# Reading a nanobody interface through its mutants

Our starting design is a 122-residue nanobody modelled against a DUF2188 domain-containing protein from Kribbella. Every structure and binding effect here is computed, and none has been measured.

Target sequence: MDDVETYYDDGEWKCRWVNGREPFASGTDMSRLIAQGATVAHWYAVDHIIRDADGAIIERNSYRNAGDCSEPLLDSHRKSATPRRASA

Starting design: EVQLQASGGGLVQAGGSLRLSCAASGSTSSGPLWAWYRQSPGKERELVAKSAFDFKKVADSVKGRFTISNDAAKNTVDLQMNSLKPEDTAVYYCNAYIFRTRGYSLTLYSVWGQGTQVTVSS

Backbone model:
């Protein structure tokens, strides 16, 4: 399964599969497209690559070991648990 | 802070239908990864269905009987339960995995709704 990337192209932020031809999402709101790419990457348990407006990779977040949350007490108190420390 | 409110449970005869609904209050950067779980006494909580955007998946035990759908404009997820069986009796919970962005950075957290009882009588 290909990884997902969020990138800037032709005046818009977009999401695509890394080896795909066409974006599956696009728009002007960077925050929304980054979150959307992360959601899709989480769904398929793949990495999410974020490129800045110049095309440089600035983040790679892995969801390959993300599990479903089954604990009722699990919340956001896990110190802003960001998947930024994903393996490359 | 996002909060989830679930509704739509109750008592129904076998073969009947129920529709569960879960609404999120509060702001999200993008639609969440939605899930419905259920738990019967003495058993582990199990995933029933999940959805994000146009993606949908249901557990094999409910395939063909349950349908999950979400509405981004209303910030809701629904579980349509048809052809209900006594073994579907459980407390049902909605869950959302939420991605929040700040610049290029992401924070991930999970939110749970209150359980809603579904009881299917023979």
């Amino acid at each position: 399964m290909d990884d997902v990337e969020t990138y800037y192209d032709d005046g818009e932020w977009k999401c695509r599969w890394v080896n795909g031809r066409e974006p599956f999402a696009s728009g002007t709101d960077m925050s929304r497209l980054i979150a959307q790419g992360a959601t899709v990457a989480h769904w398929y348990a793949v990495d999410h690559i974020i490129r800045d407006a110049d095309g440089a990779i600035i983040e790679r977040n892995s969801y390959r070991n993300a599990g479903d949350c089954s604990e009722p007490l699990l919340d956001s108190h896990r110190k802003s648990a960001t998947p930024r420390r994903a393996s490359a | 802070e996002v909060q989830l409110q679930a509704s739509g449970g109750g008592l129904v005869q076998a073969g009947g239908s129920l529709r569960l609904s879960c609404a999120a209050s509060g702001s999200t950067s993008s639609g969440p990864l939605w899930a419905w779980y259920r738990q019967s006494p003495g058993k582990e909580r199990e995933l029933v269905a999940k959805s994000a955007f146009d993606f949908k998946k249901v557990a094999d035990s409910v395939k063909g009987r349950f349908t999950i759908s979400n509405d981004a404009a209303k910030n809701t997820v629904d579980l349509q339960m048809n052809s209900l069986k006594p073994e579907d009796t459980a407390v049902y919970y909605c869950n959302a995995y939420i991605f929040r962005t700040r610049g290029y950075s992401l924070t991930l957290y999970s939110v749970w709704g209150q359980g809603t009882q579904v009881t299917v009588s023979s």

The nanobody sits along a helical stretch of the target, from M30 to Y44. Its CDR2 gathers around the target's W43, CDR1 meets the middle of the stretch, and CDR3 reaches past the other end to neighbouring strands. Numbering is sequential along each chain, with no antibody scheme. Each mutant is built on the best design so far, the working design.

## 1. A52E

The binder's A52 rests against the target's W43. Is the A52E mutant predicted to bind more tightly or more loosely?

Result: More loosely. The mutant has no reliable modelled pose, but a longer, charged side chain plausibly fits poorly against that tryptophan. We keep A52.

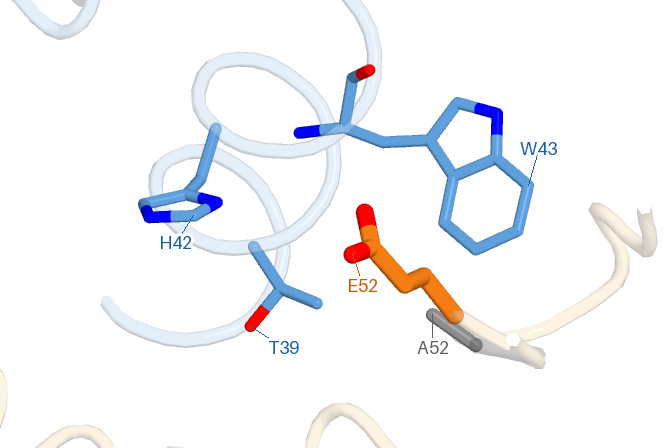
A52E laid onto the earlier pose, with the old side chain gray, the new one orange and target T39, H42 and W43 blue. These views use one predicted model apiece and draw its polar contacts as dashes; a bond that most other predictions lack is treated as absent in the text.

## 2. F53T and F99L

The binder's F53 covers target Q36, T39 and V40, while its F99 meets target A35, A38, T39, H42 and Y63. Does predicted binding improve with F53T and F99L?

Result: No, it is far worse, and the pose is uncertain. Removing both rings probably sacrifices nonpolar contact along the helix, though their shares cannot be separated. Both phenylalanines stay.

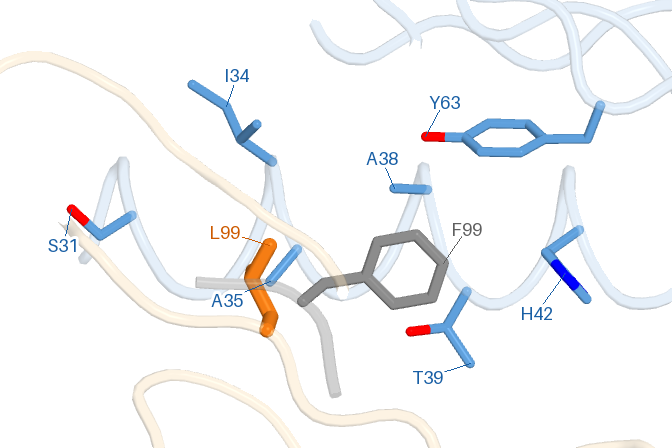
F99L laid onto the earlier pose, near target A35, A38, T39, H42 and Y63.

## 3. L33I

In CDR1, L33 lies against target H42 and W43. Where should L33I rank against the working design in predicted binding?

Result: Above it. Isoleucine keeps those contacts and adds target T39. It is the same size as leucine but branches nearer the backbone, which may suit this patch. L33I joins the working design.

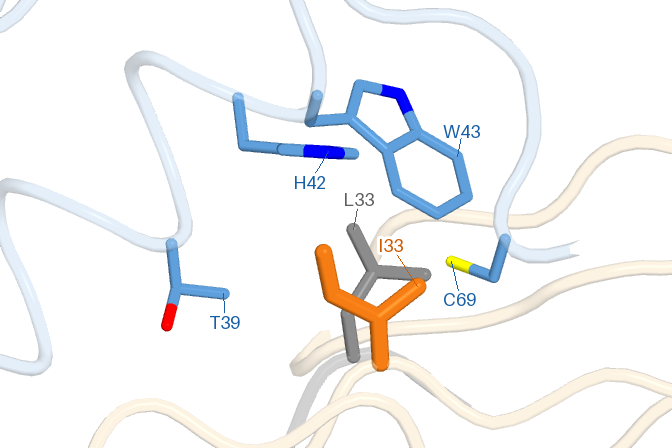
L33I beside target T39, H42 and W43.

## 4. F53H and Y97R

The binder's F53 spans target Q36, T39 and V40, and its Y97 leans on target H42. Are F53H and Y97R predicted to strengthen or weaken binding?

Result: Neither. The pose shifts, histidine retains only T39, and arginine still meets H42. Binder W112 gains target L73, while binder I33 loses target W43. Gains and losses may cancel, and neither mutation is kept.

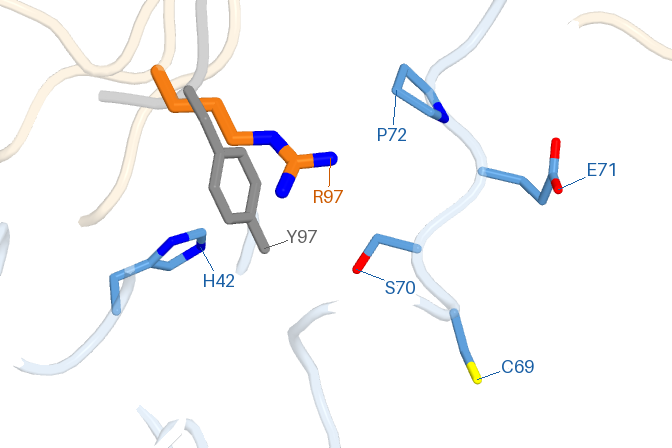
Y97R with target H42, C69, S70 and E71.

## 5. S29Q

The binder's S29 only grazes target S31, R32 and A35. Is S29Q expected to damage the interface?

Result: No, predicted binding holds. Glutamine brushes S31 and R32 without settling against either, suggesting a peripheral position. We keep serine.

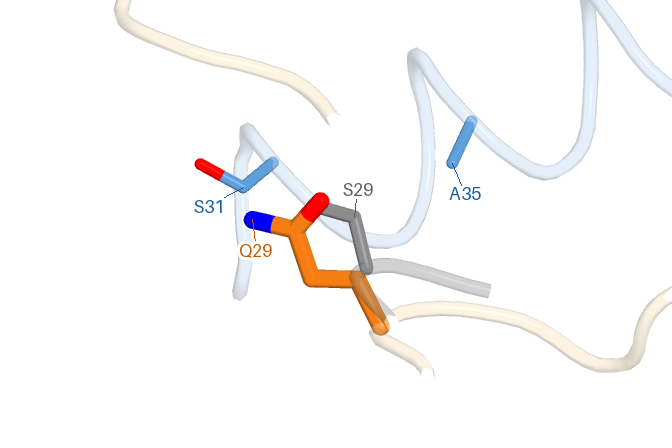
S29Q near target S31 and A35.

## 6. Y104Q and S110A

In CDR3, Y104 lies against target M30, I50, D52 and I58, while S110 skims target L74 and D75. If we make Y104Q and S110A, do we lose predicted affinity?

Result: Yes, a great deal. Glutamine merely brushes target E59, and alanine target R78. The pose shifts, and binder S30 and T101 lose target A35. Removing the ring from a largely hydrophobic patch is the likelier cause, though it is not isolated. Both mutations are dropped.

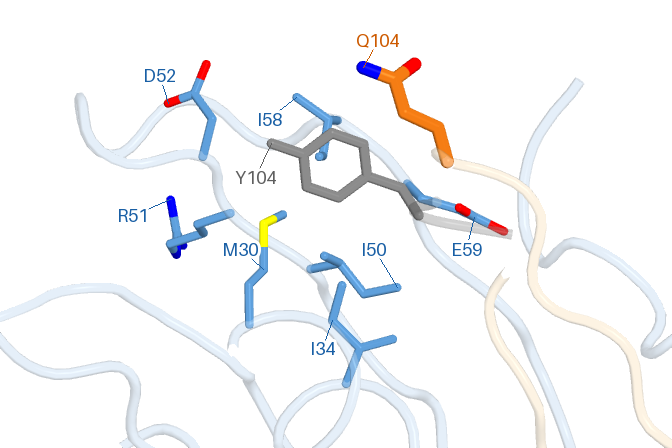
Y104Q with target M30, I50, D52, I58 and E59.

## 7. I33L and F53L

The binder's I33 touches target T39, H42 and W43, and its F53 touches target Q36, T39 and V40. With I33L and F53L, is modelled binding tighter or looser?

Result: About the same. In a shifted pose, L33 loses W43 and L53 loses V40. The contacts don't explain why undoing L33I costs nothing apparent here. The working design stands.

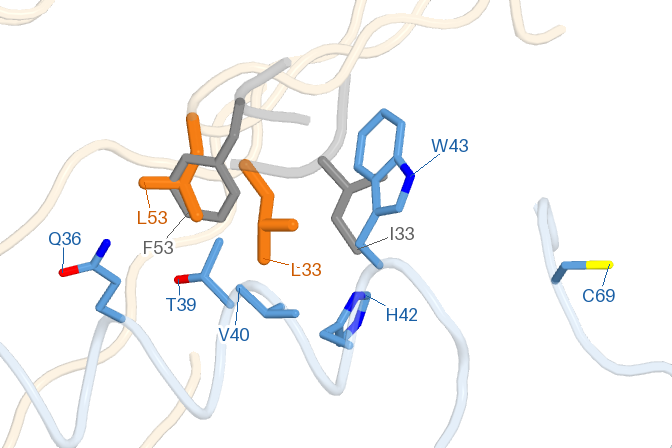
I33L and F53L against target Q36, T39, V40, H42 and W43.

## 8. F55L and Y97R

The binder's F55 sits on target V40, W43 and Y44, and its Y97 on target H42. Does the model bind better with F55L and Y97R?

Result: Yes. Leucine keeps W43 and Y44, while arginine lightly touches target H42, G67 and E71. As the pose shifts, binder K50 gains target D68 and binder F53 loses target V40.

Positive charge may suit this acidic target loop, but Y97R also appeared in the neutral mutant 4, so the credit belongs to the pair. Both carry forward.

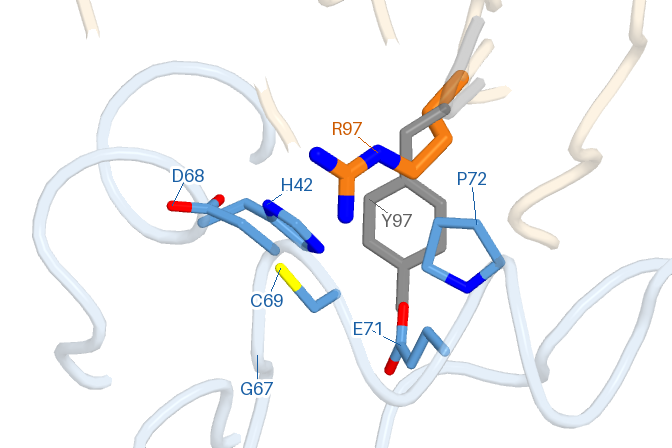
Y97R near target H42, G67, D68 and E71.

## 9. A52W, T101K, G103D and V111I

The binder's A52 touches target W43. Its T101 hydrogen-bonds to target S31 and meets I34 and A35, its G103 grazes target M30 and I34, and its V111 has no stable contact. How does the model rank A52W, T101K, G103D and V111I together?

Result: Far below the working design. Tryptophan adds target T39 and V40, lysine loses the hydrogen bond and A35, and neither D103 nor I111 engages.

The pose shifts: binder R97 hydrogen-bonds to target H42, but binder F53 loses target Q36 and T39, and binder Y104 loses target M30. Crowding by tryptophan or the new charges could be responsible. All four are discarded.

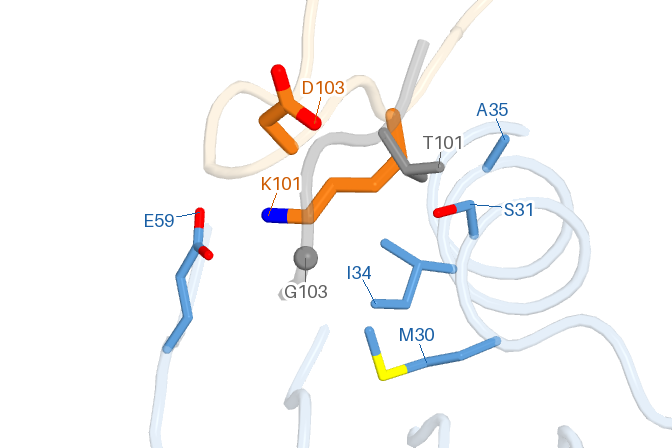
T101K and G103D near target M30, S31, I34 and A35.

## 10. S30Y

The binder's S30 lightly touches target R32, A35, Q36 and T39. Is S30Y predicted to strengthen or weaken binding?

Result: Neither. Tyrosine settles against target S31, R32 and A35, but binder F99 and T101 both lose A35. The ring seems to trade one contact for another, and serine stays.

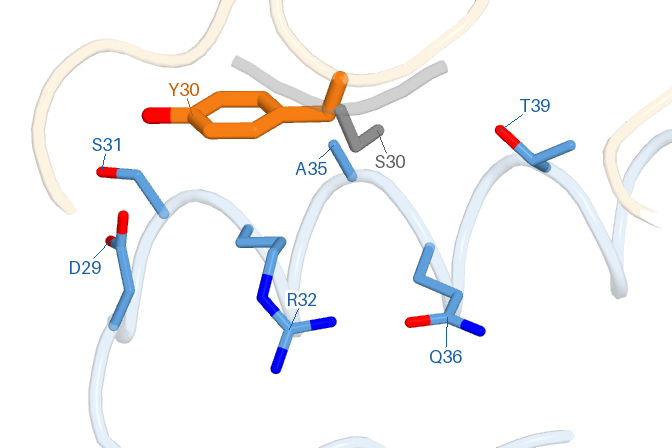
S30Y beside target S31, R32 and A35.

## 11. F99L and Y104R

The binder's F99 reaches target A35, A38, T39, H42 and Y63, and its Y104 covers target M30, I50, D52 and I58. Would F99L and Y104R damage the modelled interface?

Result: Yes, predicted binding suffers badly. Leucine holds only A35 and A38, and arginine finds no lasting partner. Binder T101 also loses target S31, and binder L106 loses target A38. The rings may brace CDR3 as well as cover the target, so both remain.

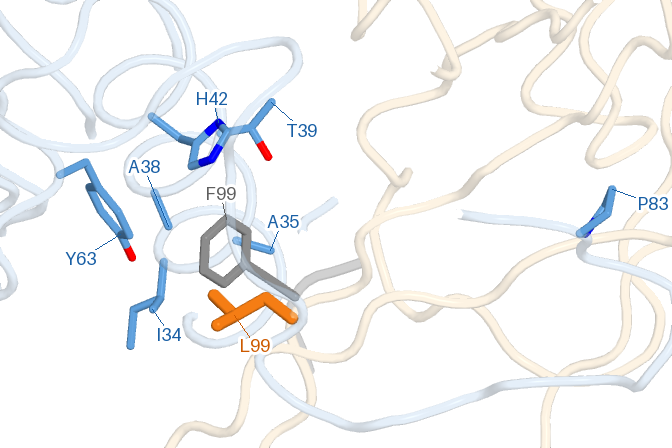
F99L among target A35, A38, T39, H42 and Y63.

## 12. S29G and L106I

The binder's S29 now has no stable contact, while its L106 meets target I34 and A38. Do S29G and L106I cost predicted affinity?

Result: No, it is about unchanged. Glycine stays unengaged and isoleucine keeps only I34. The shifted pose separates binder Y104 from target I50 but brings binder S30 against target R32. New hydrogen bonds, from the binder's G31 backbone to target T39 and its R97 to target H42, may compensate for the losses. Neither mutation is adopted.

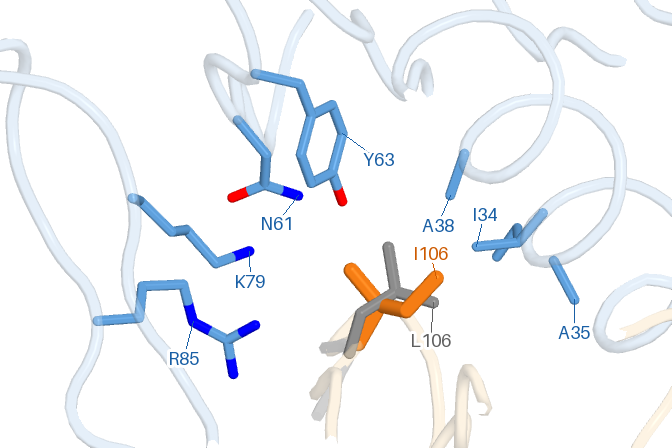
L106I near target I34 and A38.

## 13. T101V and L106V

The binder's T101 hydrogen-bonds to target S31 and contacts I34 and A35, while its L106 rests on target I34 and A38. Do T101V and L106V give a tighter or looser predicted binder?

Result: Tighter. V101 keeps the same neighbours without the hydrogen bond, V106 only skims target I34, A38, I50, N61 and Y63, and binder S30 gains target R32. Valine is shaped like threonine but nonpolar, which may suit I34 and A35, though neither mutation is tested alone. Both enter the working design.

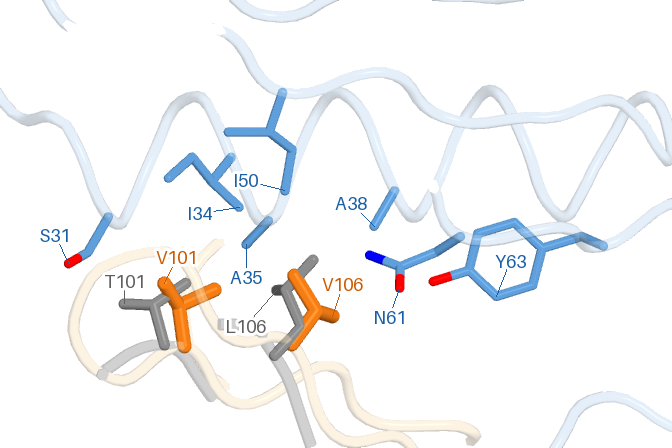
T101V and L106V with target S31, I34, A35, A38 and Y63.

## 14. S51E and K56R

The binder's S51 and K56 both sit at the fringe of target W43. Is binding expected to improve with S51E and K56R?

Result: No, it stays about the same. Both replacements remain marginal to W43, which probably explains the tolerance, although binder Y37 gains target D68. We keep neither.

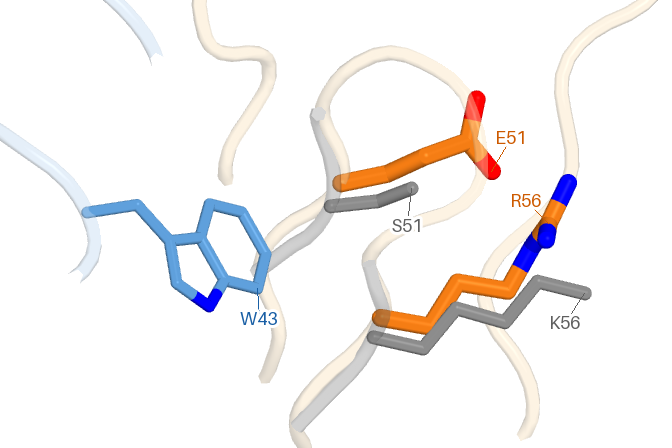
S51E and K56R near target W43.

## 15. V101L and Y104I

The binder's V101 meets target S31, I34 and A35, and its Y104 meets target M30, I50, D52 and I58. Where do V101L and Y104I rank in predicted binding?

Result: Far below the working design. Leucine loses A35, and isoleucine leaves the tyrosine's patch, just grazing target E59. Hydrophobicity alone seems insufficient at 104, where a ring's reach may matter, but V101L could share the blame. Both are dropped.

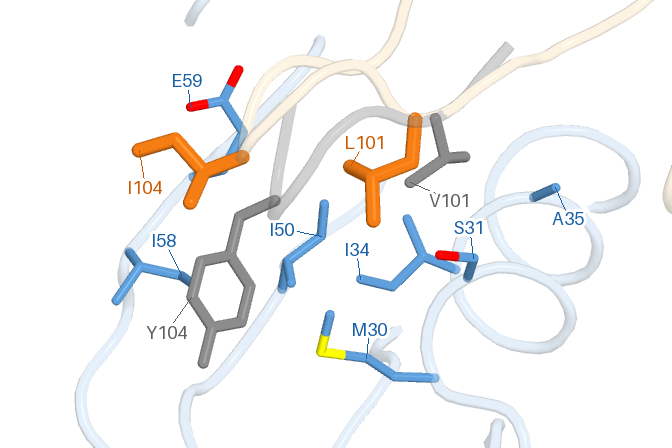
V101L and Y104I near target M30, I34, A35, I50, I58 and E59.

## 16. S30Y, P32M, K56T and V58Y

The binder's S30 now rests on target R32 and hydrogen-bonds to its backbone. Binder K56 grazes target W43, while binder P32 and V58 have no stable contacts. Are S30Y, P32M, K56T and V58Y predicted to strengthen or weaken binding?

Result: To strengthen it. Y30 lies against target R32 and Q36, M32 brushes target T39, T56 still grazes W43, and Y58 stays unengaged. Binder Y37 gains a hydrogen bond to the target's C69 backbone and binder F53 regains target V40, while binder K50 loses target D68.

S30Y alone was neutral on an earlier design, so the gain may depend on its companions or on subtle loop changes. All four are kept.

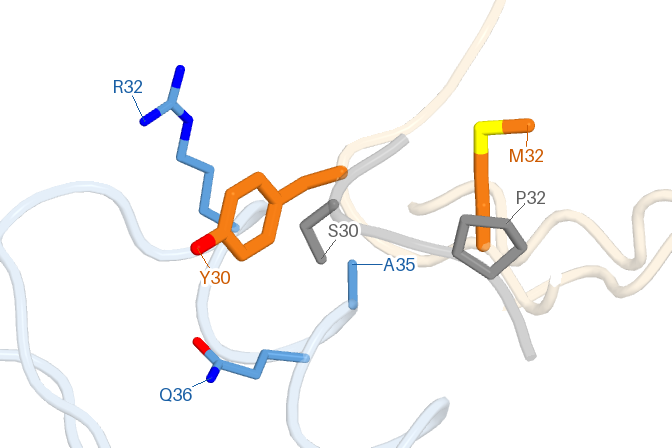
S30Y and P32M near target R32, A35 and Q36.

## What this target wants

Mutant 16 is the overall best, with a confidently modelled interface and predicted binding far better than the start. It carries S30Y, P32M, L33I, F55L, K56T, V58Y, Y97R, T101V and L106V.

Final design: EVQLQASGGGLVQAGGSLRLSCAASGSTSYGMIWAWYRQSPGKERELVAKSAFDLTKYADSVKGRFTISNDAAKNTVDLQMNSLKPEDTAVYYCNARIFRVRGYSVTLYSVWGQGTQVTVSS

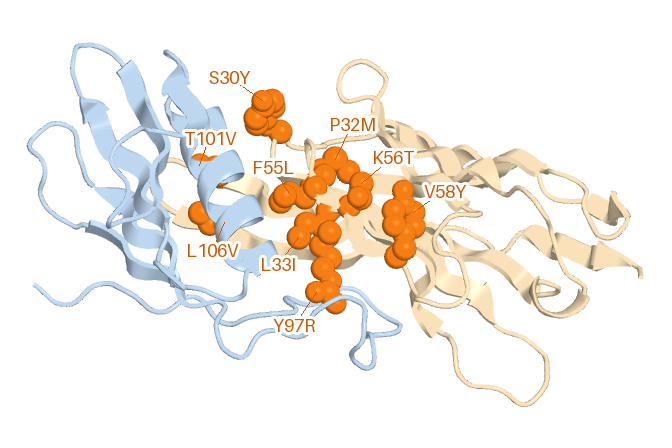
The final complex, target pale blue and binder pale orange, with side chains changed from the start as orange spheres.

The predictions favor keeping two aromatic side chains in CDR3: F99 against target A38, T39, H42 and Y63, and Y104 against target M30, D52 and I58. Every mutant replacing either fares far worse, though always with another mutation present. Nearby, they favor compact valines at binder positions 101 and 106, as a pair.

Around target W43, the preference is mostly nonpolar: binder I33, a small A52, and L55, with F53 covering the adjacent helix surface and tolerating some substitution. At the edges, the best model places binder Y30 against target R32 and Q36, and uses binder Y37 and R97 to hydrogen-bond to the backbone of the target's G67–C69 loop.

The predictions argue against glutamate at binder position 52 and against removing either of those CDR3 rings. Less conclusively, they discourage bulk at 52 and longer side chains at 101.